# An antibody meets an FHA domain

Our target was an FHA domain-containing protein from Comamonas. The binding site spanned several strands and their neighbouring loops, and the binder was an antibody Fv.

Target sequence: MAKDILVKDKKRLSLHTWSVEEGFSTIGRDPGSRFMLDHPSVSRSHGAFFLRERAGVLTIEDHGSTNGTLVNGVPVKRKILFAGDVVQIGDFQLYILQGSAAQGQPGPALGSGRA

Starting antibody: VH: EVQLQQSGPELVKPGASVKMSCKASGYDFTSYDMHWVKQKPGQGLEWIGYIDPDLDTTKYNEKFKGKATLTSDKSSSTAYMELSSLTSEDSAVYYCARSSPLDYWGQGTLVTVSA VL: DIVMTQSPATLSVTPGDRVSLSCRASQSVLHVLHWYRQKSHESPRLLIKYVSQRESGIPSRFSGSGSGSDFTLSINSVEPEDVGVYYCQNFYDGRITFGSGTKLEIK

Predicted starting complex, target first:
């Protein structure tokens, strides 16, 4: 199940990686958010990830945000996420990565010379 | 340390207005919403509304629209609530609290409306 | 408009008892469910956030659980200092709804 998320700012093309851990992790403009997105397009208490690591289930919740939370272009209140899904929160796109382990082993490379 | 220091008790007549304050210290005032909560003697907690002190935007419980007005002053790190057209139903303790969740509360301001 | 109903309204216990306080929402809610304790003549204090996360400094005898519309605050061995009124709280779209409250008292 995906634990790593690639965060892309659509306007600035900046990239960051988040690692979601077991349990509830808040997303928002609030400094106290586990995953802070400091931009006016993001609500202070925008939403959260909920990861049940043993079940391999990652869920996104929208907590009544001003601009909503979209999964693959569709507004959601709550949705189970899979690798390859794209979550939009304000001006940010969150790419749900394949469940690459935090074990340090590179995942299968697309277009590697070994393929 | 985070502190929310509220103004002292108010004894006021019916029909008057009262304005109370909540001075914040120990954190960046503009980074969190400030909520206000009413508690009548011997009764539960009732949410009034909040202000975003960065944007000066507010949201109110419908029950308190027209009754309560929330403002803030960034330069003094102080949130304010004004209650208008006071009646005996407005006699209560009023709390300010920082969101989210409401992790820090002021000590409360007692308002007594007496003829 | 979500209504948060807590039961029982009053709970009288003996120190050392295991107790459970119920919070029921009028419709299914997300995981933004918090618990507060208010001691006599004091401001409320956050105990549990997001259903089950204990706030810093809260004793391990407090725990929270639940999902959907049914939530529980548990105290596995009540102490005299636990006397007070307990409130659950829902949050959605910037709006807060408090539960009706459960008063915990010692026999």
């Amino acid at each position: 199940m995906a634990k790593d998320i690639l965060v892309k700012d659509k306007k600035r093309l900046s990239l960051h990686t988040w690692s979601v851990e077991e349990g509830f992790s808040t997303i928002g403009r609030d400094p106290g958010s586990r995953f802070m997105l400091d931009h006016p397009s993001v609500s202070r208490s925008h939403g959260a990830f909920f990861l049940r690591e043993r079940a391999g289930v990652l869920t996104i919740e929208d907590h009544g945000s001003t601009n909503g939370t979209l999964v693959n272009g569709v507004p959601v209140k709550r949705k189970i996420l899979f690798a390859g899904d794209v979550v939009q929160i304000g001006d940010f796109q969150l790419y749900i990565l394949q469940g690459s382990a935090a074990q340090g082993q590179p995942g299968p490379a697309l277009g590697s010379g070994r393929a | 340390e985070v502190q929310l220091q509220q103004s002292g008790p108010e004894l006021v007549k019916p029909g008057a207005s009262v304005k109370m304050s909540c001075k914040a210290s120990g954190y960046d005032f503009t980074s969190y919403d400030m909520h206000w909560v009413k508690q009548k003697p011997g009764q539960g907690l009732e949410w009034i509304g909040y202000i975003d002190p960065d944007l000066d935007t507010t949201k109110y419980n419908e029950k308190f629209k027209g009754k309560a007005t929330l403002t803030s002053d960034k330069s003094s790190s102080t949130a304010y609530m004004e209650l208008s057209s006071l009646t005996s139903e407005d006699s209560a303790v009023y709390y300010c609290a920082r969101s989210s969740p409401l992790d820090y509360w002021g000590q409360g301001t007692l308002v007594t409306v007496s003829a | 408009d979500i209504v948060m109903t807590q039961s029982p309204a009053t709970l009288s216990v003996t120190p050392g008892d295991r107790v459970s306080l119920s919070c029921r929402a009028s419709q299914s809610v997300l995981h933004v469910l918090h618990w507060y304790r208010q001691k006599s003549h004091e401001s409320p204090r956050l105990l549990i956030k997001y259903v089950s996360q204990r706030e810093s400094g809260i004793p391990s005898r407090f725990s929270g659980s639940g999902s959907g519309s049914d939530f529980t605050l548990s105290i596995n061995s009540v102490e005299p200092e636990d006397v007070g009124v307990y409130y659950c709280q829902n949050f959605y779209d910037g709006r807060i709804t408090f539960g009706s409250g459960t008063k915990l008292e010692i026999k």

Numbering runs sequentially along each chain, without an antibody scheme. Binder residues are marked heavy or light, and all others are the target's. The site's loops presented Arg29, Asp30, Pro31, Arg44, Ser45, His63, Gly64 and Lys77, while its strands offered Phe24, Glu61 and Arg78. Every structure and outcome here came from computational prediction, and none was measured at the bench.

## Around Ser45 and Arg44

We began with two swaps: heavy serine 100 to asparagine and light phenylalanine 91 to serine. Both old residues met Ser45, the serine through a hydrogen bond and the phenylalanine through packing. The pair was predicted to stabilize the complex and became the current lead. Yet heavy Asn100 only grazed Asp30 and Ser45, light Ser91 had no lasting contact, and light Leu30 came off His63. The contacts did not explain the gain.

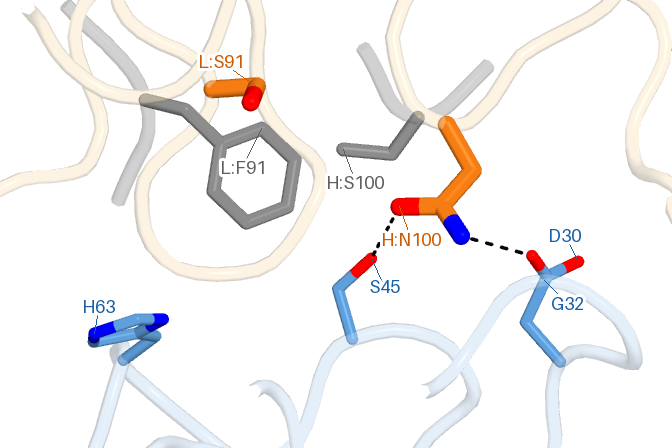
Heavy serine 100 to asparagine and light phenylalanine 91 to serine, with old side chains gray, new ones orange, and target Asp30, Ser45 and His63 blue. Dashes in these pictures mark polar contacts in a single prediction; the text goes by what most predictions agree on, which may be fewer bonds.

Next came heavy aspartate 33 to glycine and light serine 28 to threonine. The aspartate had formed a salt bridge with Arg44, while the serine had no regular partner. This variant was predicted to destabilize the complex. The glycine hardly reached Arg44 and the threonine remained unengaged, so the lost bridge was the likelier cause.

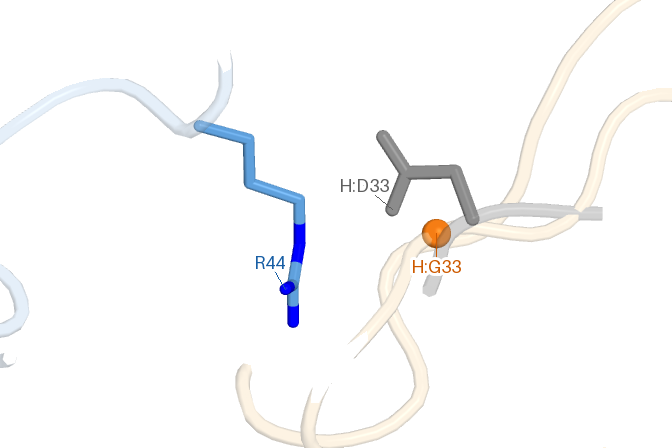
Heavy aspartate 33 to glycine, beside target Arg44.

## From the His63 loop across to Arg44

Light glutamine 53 to methionine was paired with light aspartate 93 to glutamate. The glutamine had brushed Phe24; the aspartate had rested against Gly64 and shared a backbone hydrogen bond with His63. The prediction was a less stable complex. Methionine settled against Phe24 and glutamate kept the aspartate's contacts, but light Tyr92 lost Gly64 and Lys77. Perhaps the longer acid disturbed its neighbour.

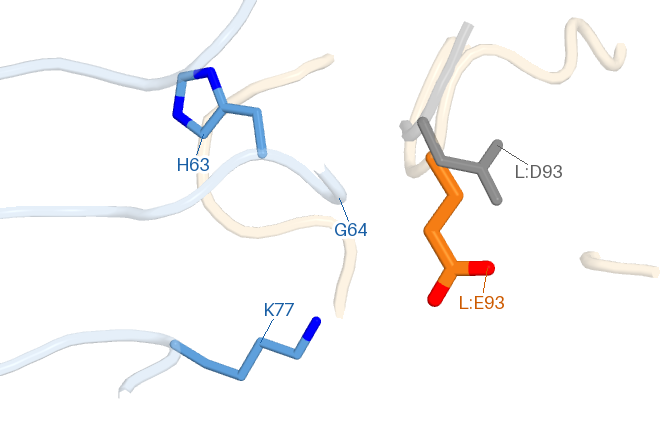
Light aspartate 93 to glutamate, with target His63, Gly64 and Lys77.

Three swaps then arrived together: heavy serine 31 to tryptophan, light histidine 31 to lysine, and light tyrosine 92 to serine. The serine had touched Pro31 and bonded to Arg44 through its backbone. The histidine had met Phe24 and Glu61, and the tyrosine had covered His63, Gly64 and Lys77. The combination was predicted to destabilize the complex severely. No reliable binding arrangement emerged, so crowding by tryptophan and the loss of two packing rings remained only suspects.

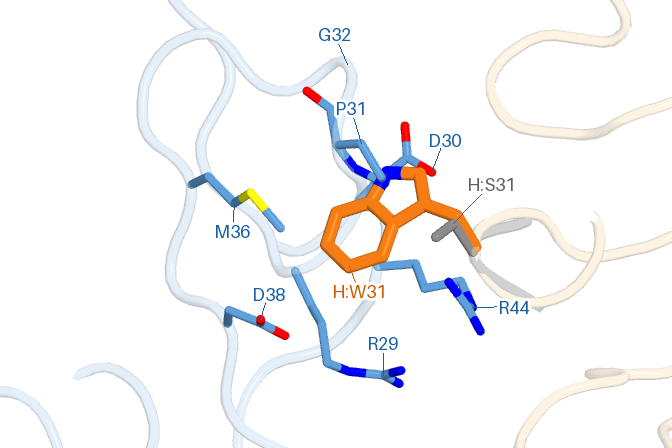
Heavy serine 31 to tryptophan, overlaid on the earlier design's pose near target Asp30, Pro31 and Arg44.

Heavy aspartate 33 to asparagine, on its own, revisited the salt bridge with Arg44. Predicted stability was essentially unchanged, and the current lead kept its aspartate. Asparagine still lay against Arg44 and hydrogen-bonded to it, suggesting that a polar side chain could serve here without a charge.

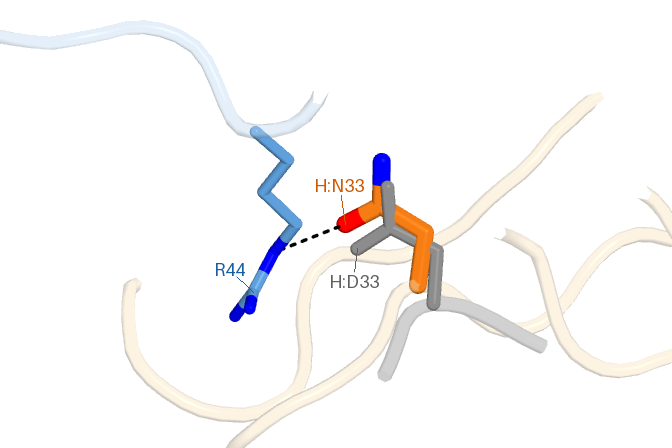
Heavy aspartate 33 to asparagine, beside target Arg44.

## The patch around Glu61

The next variant combined light leucine 30 to phenylalanine, light serine 52 to alanine, and light aspartate 93 to glycine. The leucine had leaned on Glu61, the serine had no steady contact, and the aspartate had met His63 and Gly64. These swaps were predicted to stabilize the complex, and all three were carried forward.

Light Phe30 now spanned Glu61, Lys77 and Arg78, and light Gly93 kept the backbone bond to His63. Light Tyr50 gained a hydrogen bond to Ser45, although light Tyr92 let go of Lys77. A broad ring can lie along the carbon stems of charged side chains, which may have helped, but no variant isolated that effect.

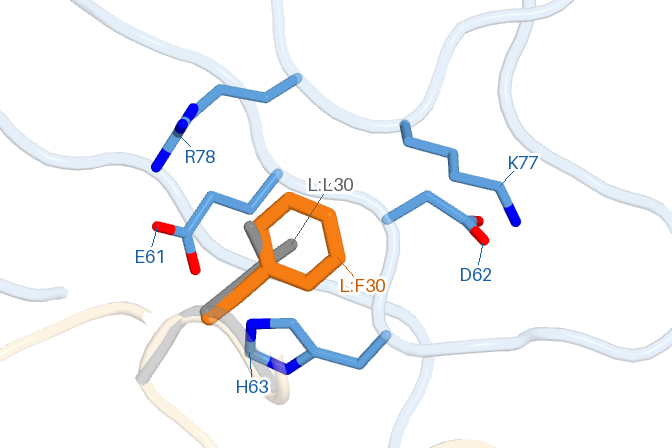
Light leucine 30 to phenylalanine, among target Glu61, Lys77 and Arg78.

Then came heavy aspartate 33 to asparagine, light histidine 31 to aspartate, and light glutamine 53 to glycine. In the current lead, these residues respectively bridged to Arg44, hydrogen-bonded to Glu61, and bonded to the backbone of Phe24. The model predicted destabilization. Light Asp31 still touched Phe24 but put a negative charge beside Glu61, and light Gly53 lost contact. Heavy Asn33 bonded to Arg44 and had been tolerated alone, pointing to the light-chain swaps, plausibly through charge repulsion.

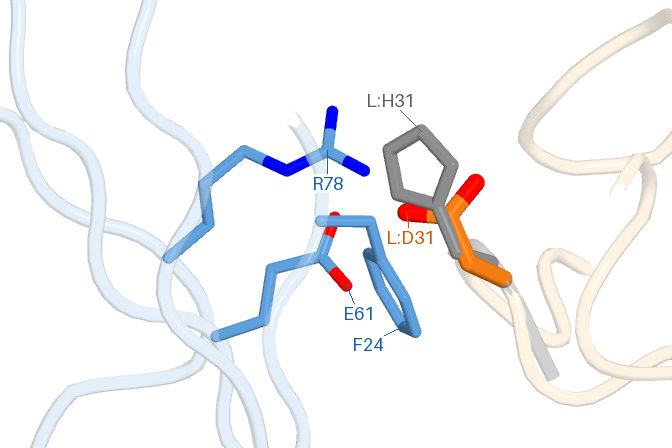
Light histidine 31 to aspartate, with target Phe24, Glu61 and Arg78.

Light phenylalanine 30 to glutamate and light glycine 93 to glutamate changed the ring over Glu61, Lys77 and Arg78 and the backbone partner of His63. A large destabilization was predicted, and the antibody could not be placed with confidence. Trading a ring for an acid near Glu61 may have been costly, though light Glu93 had also appeared in an earlier setback.

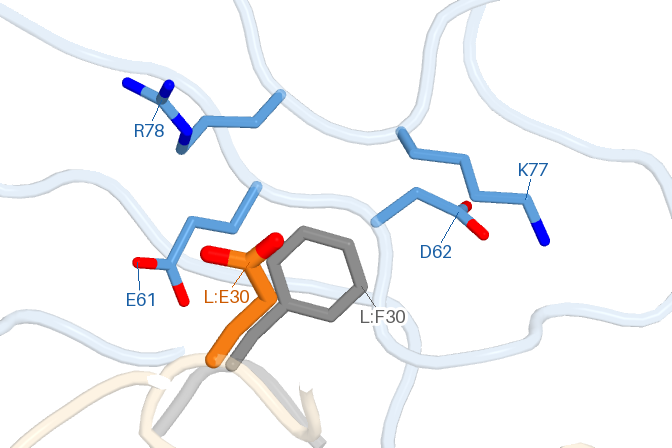
Light phenylalanine 30 to glutamate, near target Glu61, Asp62, Lys77 and Arg78.

## The Asp30 and His63 loops

Heavy tyrosine 32 to leucine came with light tyrosine 92 to glycine. The first ring had rested on Asp30 and Pro31, the second on His63 and Gly64. Together the swaps were predicted to destabilize the complex greatly. With no trustworthy pose to inspect, we could only infer that one or both rings supplied important packing.

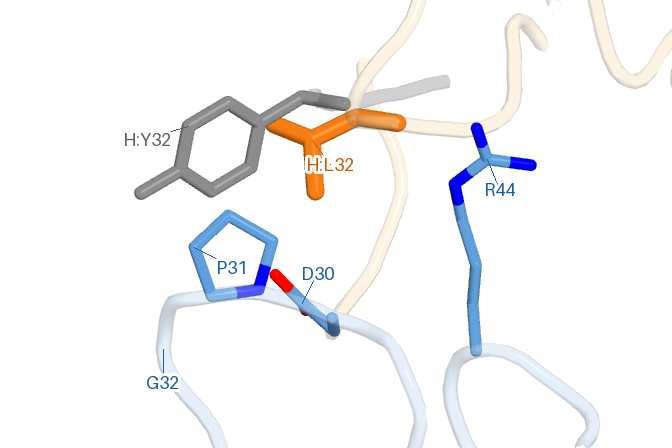
Heavy tyrosine 32 to leucine, beside target Asp30 and Pro31.

Another variant joined heavy aspartate 33 to asparagine, light tyrosine 92 to lysine, and light glycine 93 to glutamate. The aspartate had held Arg44, while the other two lay along the His63 loop. Computed stability fell sharply, leaving the binding geometry uncertain. Suspicion again fell on the light chain, where a flexible lysine may have replaced the flat ring poorly and glutamate may have unsettled the loop.

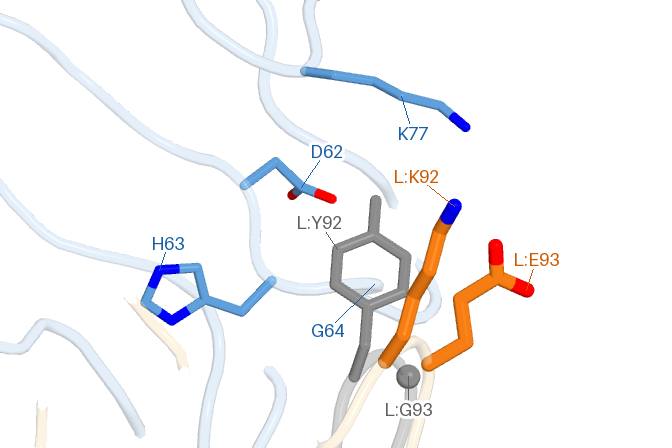
Light tyrosine 92 to lysine and light glycine 93 to glutamate, with target His63, Gly64 and Lys77.

Heavy proline 101 to tyrosine changed a CDR-H3 residue that had no consistent contact with the target. This single swap was predicted to stabilize the complex and joined the current lead. The tyrosine packed against Asp30 and hydrogen-bonded to it. Heavy Asn100 gained a bond to Ser45, while light Tyr50 lost contact with His63. The new grip on Asp30 probably helped, and removing proline may also have let the loop adjust.

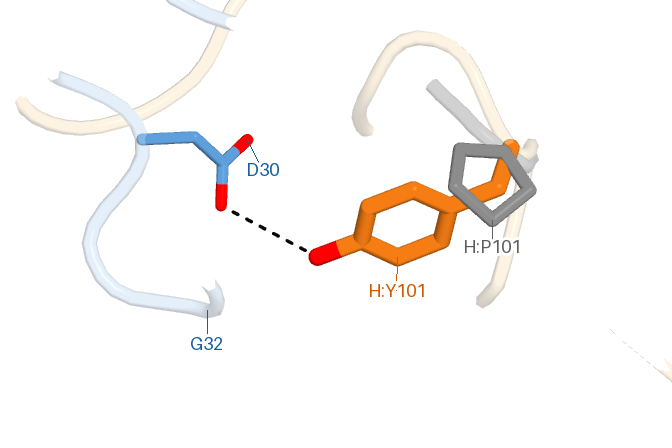
Heavy proline 101 to tyrosine, near target Asp30 and Gly32.

## Arg29, Arg44 and Ser45

Next were heavy aspartate 54 to glycine, light serine 91 to histidine, and light isoleucine 96 to serine. Only the aspartate had made even a glancing contact, with Arg44. Predicted stability stayed level, and the swaps were set aside. The glycine skimmed Arg44, the histidine skimmed Ser45, and light Ser96 found no partner. Heavy Leu55 gained packing with Arg29 and Pro40, perhaps offsetting a lost hydrogen bond between heavy Ser99 and Asp30.

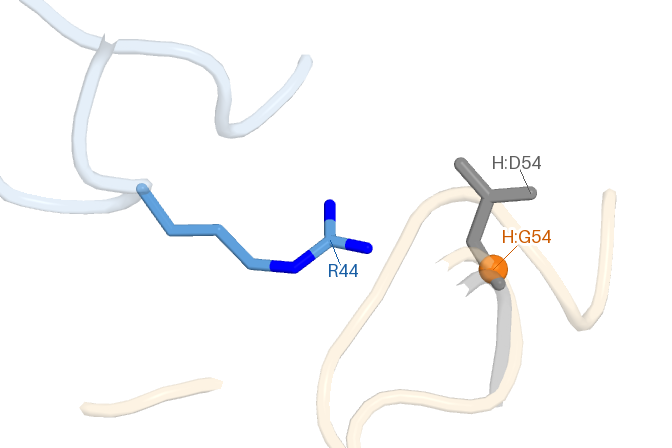
Heavy aspartate 54 to glycine, beside target Arg44.

Heavy aspartate 28 to threonine then accompanied heavy aspartate 33 to asparagine and light serine 91 to histidine. Of these, only heavy Asp33 had a steady partner, Arg44. The complex was predicted to be about as stable as before, so the current lead stood. Heavy Thr28 stayed unengaged, heavy Asn33 bonded to Arg44, and light His91 bonded to Ser45. However, light Tyr50 lost its bond to Ser45 and heavy Ser99 its bond to Asp30, apparently an even trade.

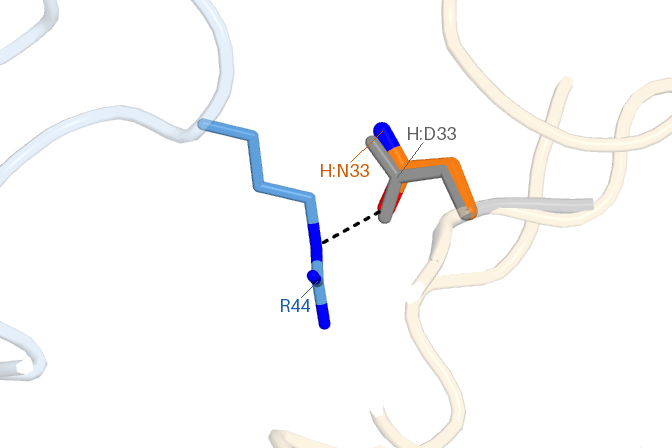
Heavy aspartate 33 to asparagine, shown with target Arg44.

Light serine 91 to histidine returned alongside light glycine 94 to glutamate, both at positions without lasting contacts. The predicted effect was neutral, and neither was kept. The glutamate only brushed Ser43, Arg44 and His63. The histidine bonded to Ser45 as heavy Asn100 released it, suggesting that Ser45 had simply changed partners.

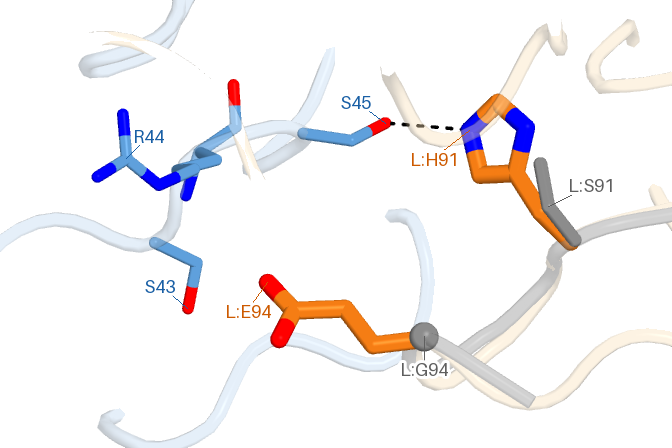
Light glycine 94 to glutamate and light serine 91 to histidine, with target Ser43, Arg44 and Ser45.

Heavy aspartate 52 to methionine was combined with heavy leucine 55 to glycine. The aspartate had formed salt bridges with both Arg29 and Arg44, while the leucine just reached Arg29. This pair was predicted to destabilize the complex. Methionine scarcely met either arginine, and glycine lost contact. Heavy Asp54 took over both bridges, but seemingly could not make up for what was removed.

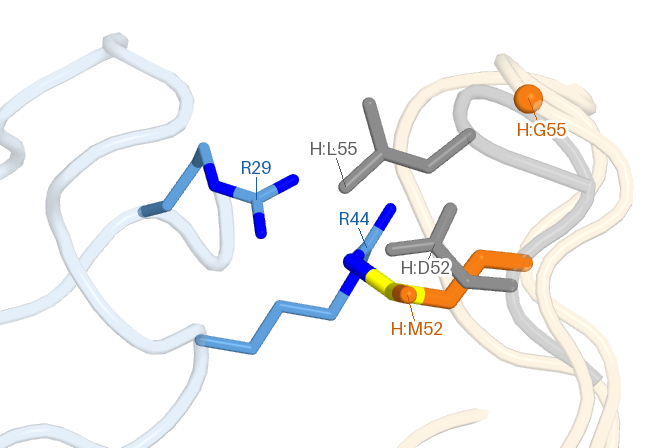
Heavy aspartate 52 to methionine and heavy leucine 55 to glycine, facing target Arg29 and Arg44.

## The whole interface

The best design carried heavy Asn100 and Tyr101 with light Phe30, Ala52, Ser91 and Gly93. Its interface was modelled with confidence, and its complex was predicted to be far more stable than the starting one.

Final antibody: VH: EVQLQQSGPELVKPGASVKMSCKASGYDFTSYDMHWVKQKPGQGLEWIGYIDPDLDTTKYNEKFKGKATLTSDKSSSTAYMELSSLTSEDSAVYYCARSNYLDYWGQGTLVTVSA VL: DIVMTQSPATLSVTPGDRVSLSCRASQSVFHVLHWYRQKSHESPRLLIKYVAQRESGIPSRFSGSGSGSDFTLSINSVEPEDVGVYYCQNSYGGRITFGSGTKLEIK

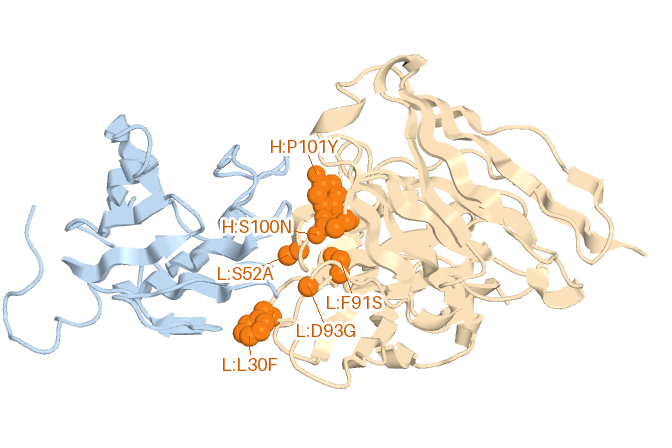
The final complex, with the target pale blue, the binder pale orange, and side chains that differ from the start as orange spheres.

So what did this target want? On the heavy chain, the predictions favored an acid at position 52 facing Arg29 and Arg44, and a polar partner for Arg44 at position 33, either aspartate or asparagine. They also favored tyrosines at heavy 32 and 101 against the Asp30 loop, the latter being the only gain traced to a single swap.

On the light chain, they favored rings: Phe30 across Glu61, Lys77 and Arg78, light His31 bonding to Glu61, and light Tyr92 over His63 and Gly64. Light Tyr50 lay on Phe24 and Thr26 but was never varied, and glycine sufficed for the backbone bond at light 93.

With the caution that these swaps came in groups, the predictions argued against acids at light 30 or 31, glutamate at light 93, replacing light Tyr92 or Gln53, and stripping the polar side chains from heavy 33 or 52. New hydrogen bonds to Ser45 brought no predicted benefit when existing ones were lost in exchange.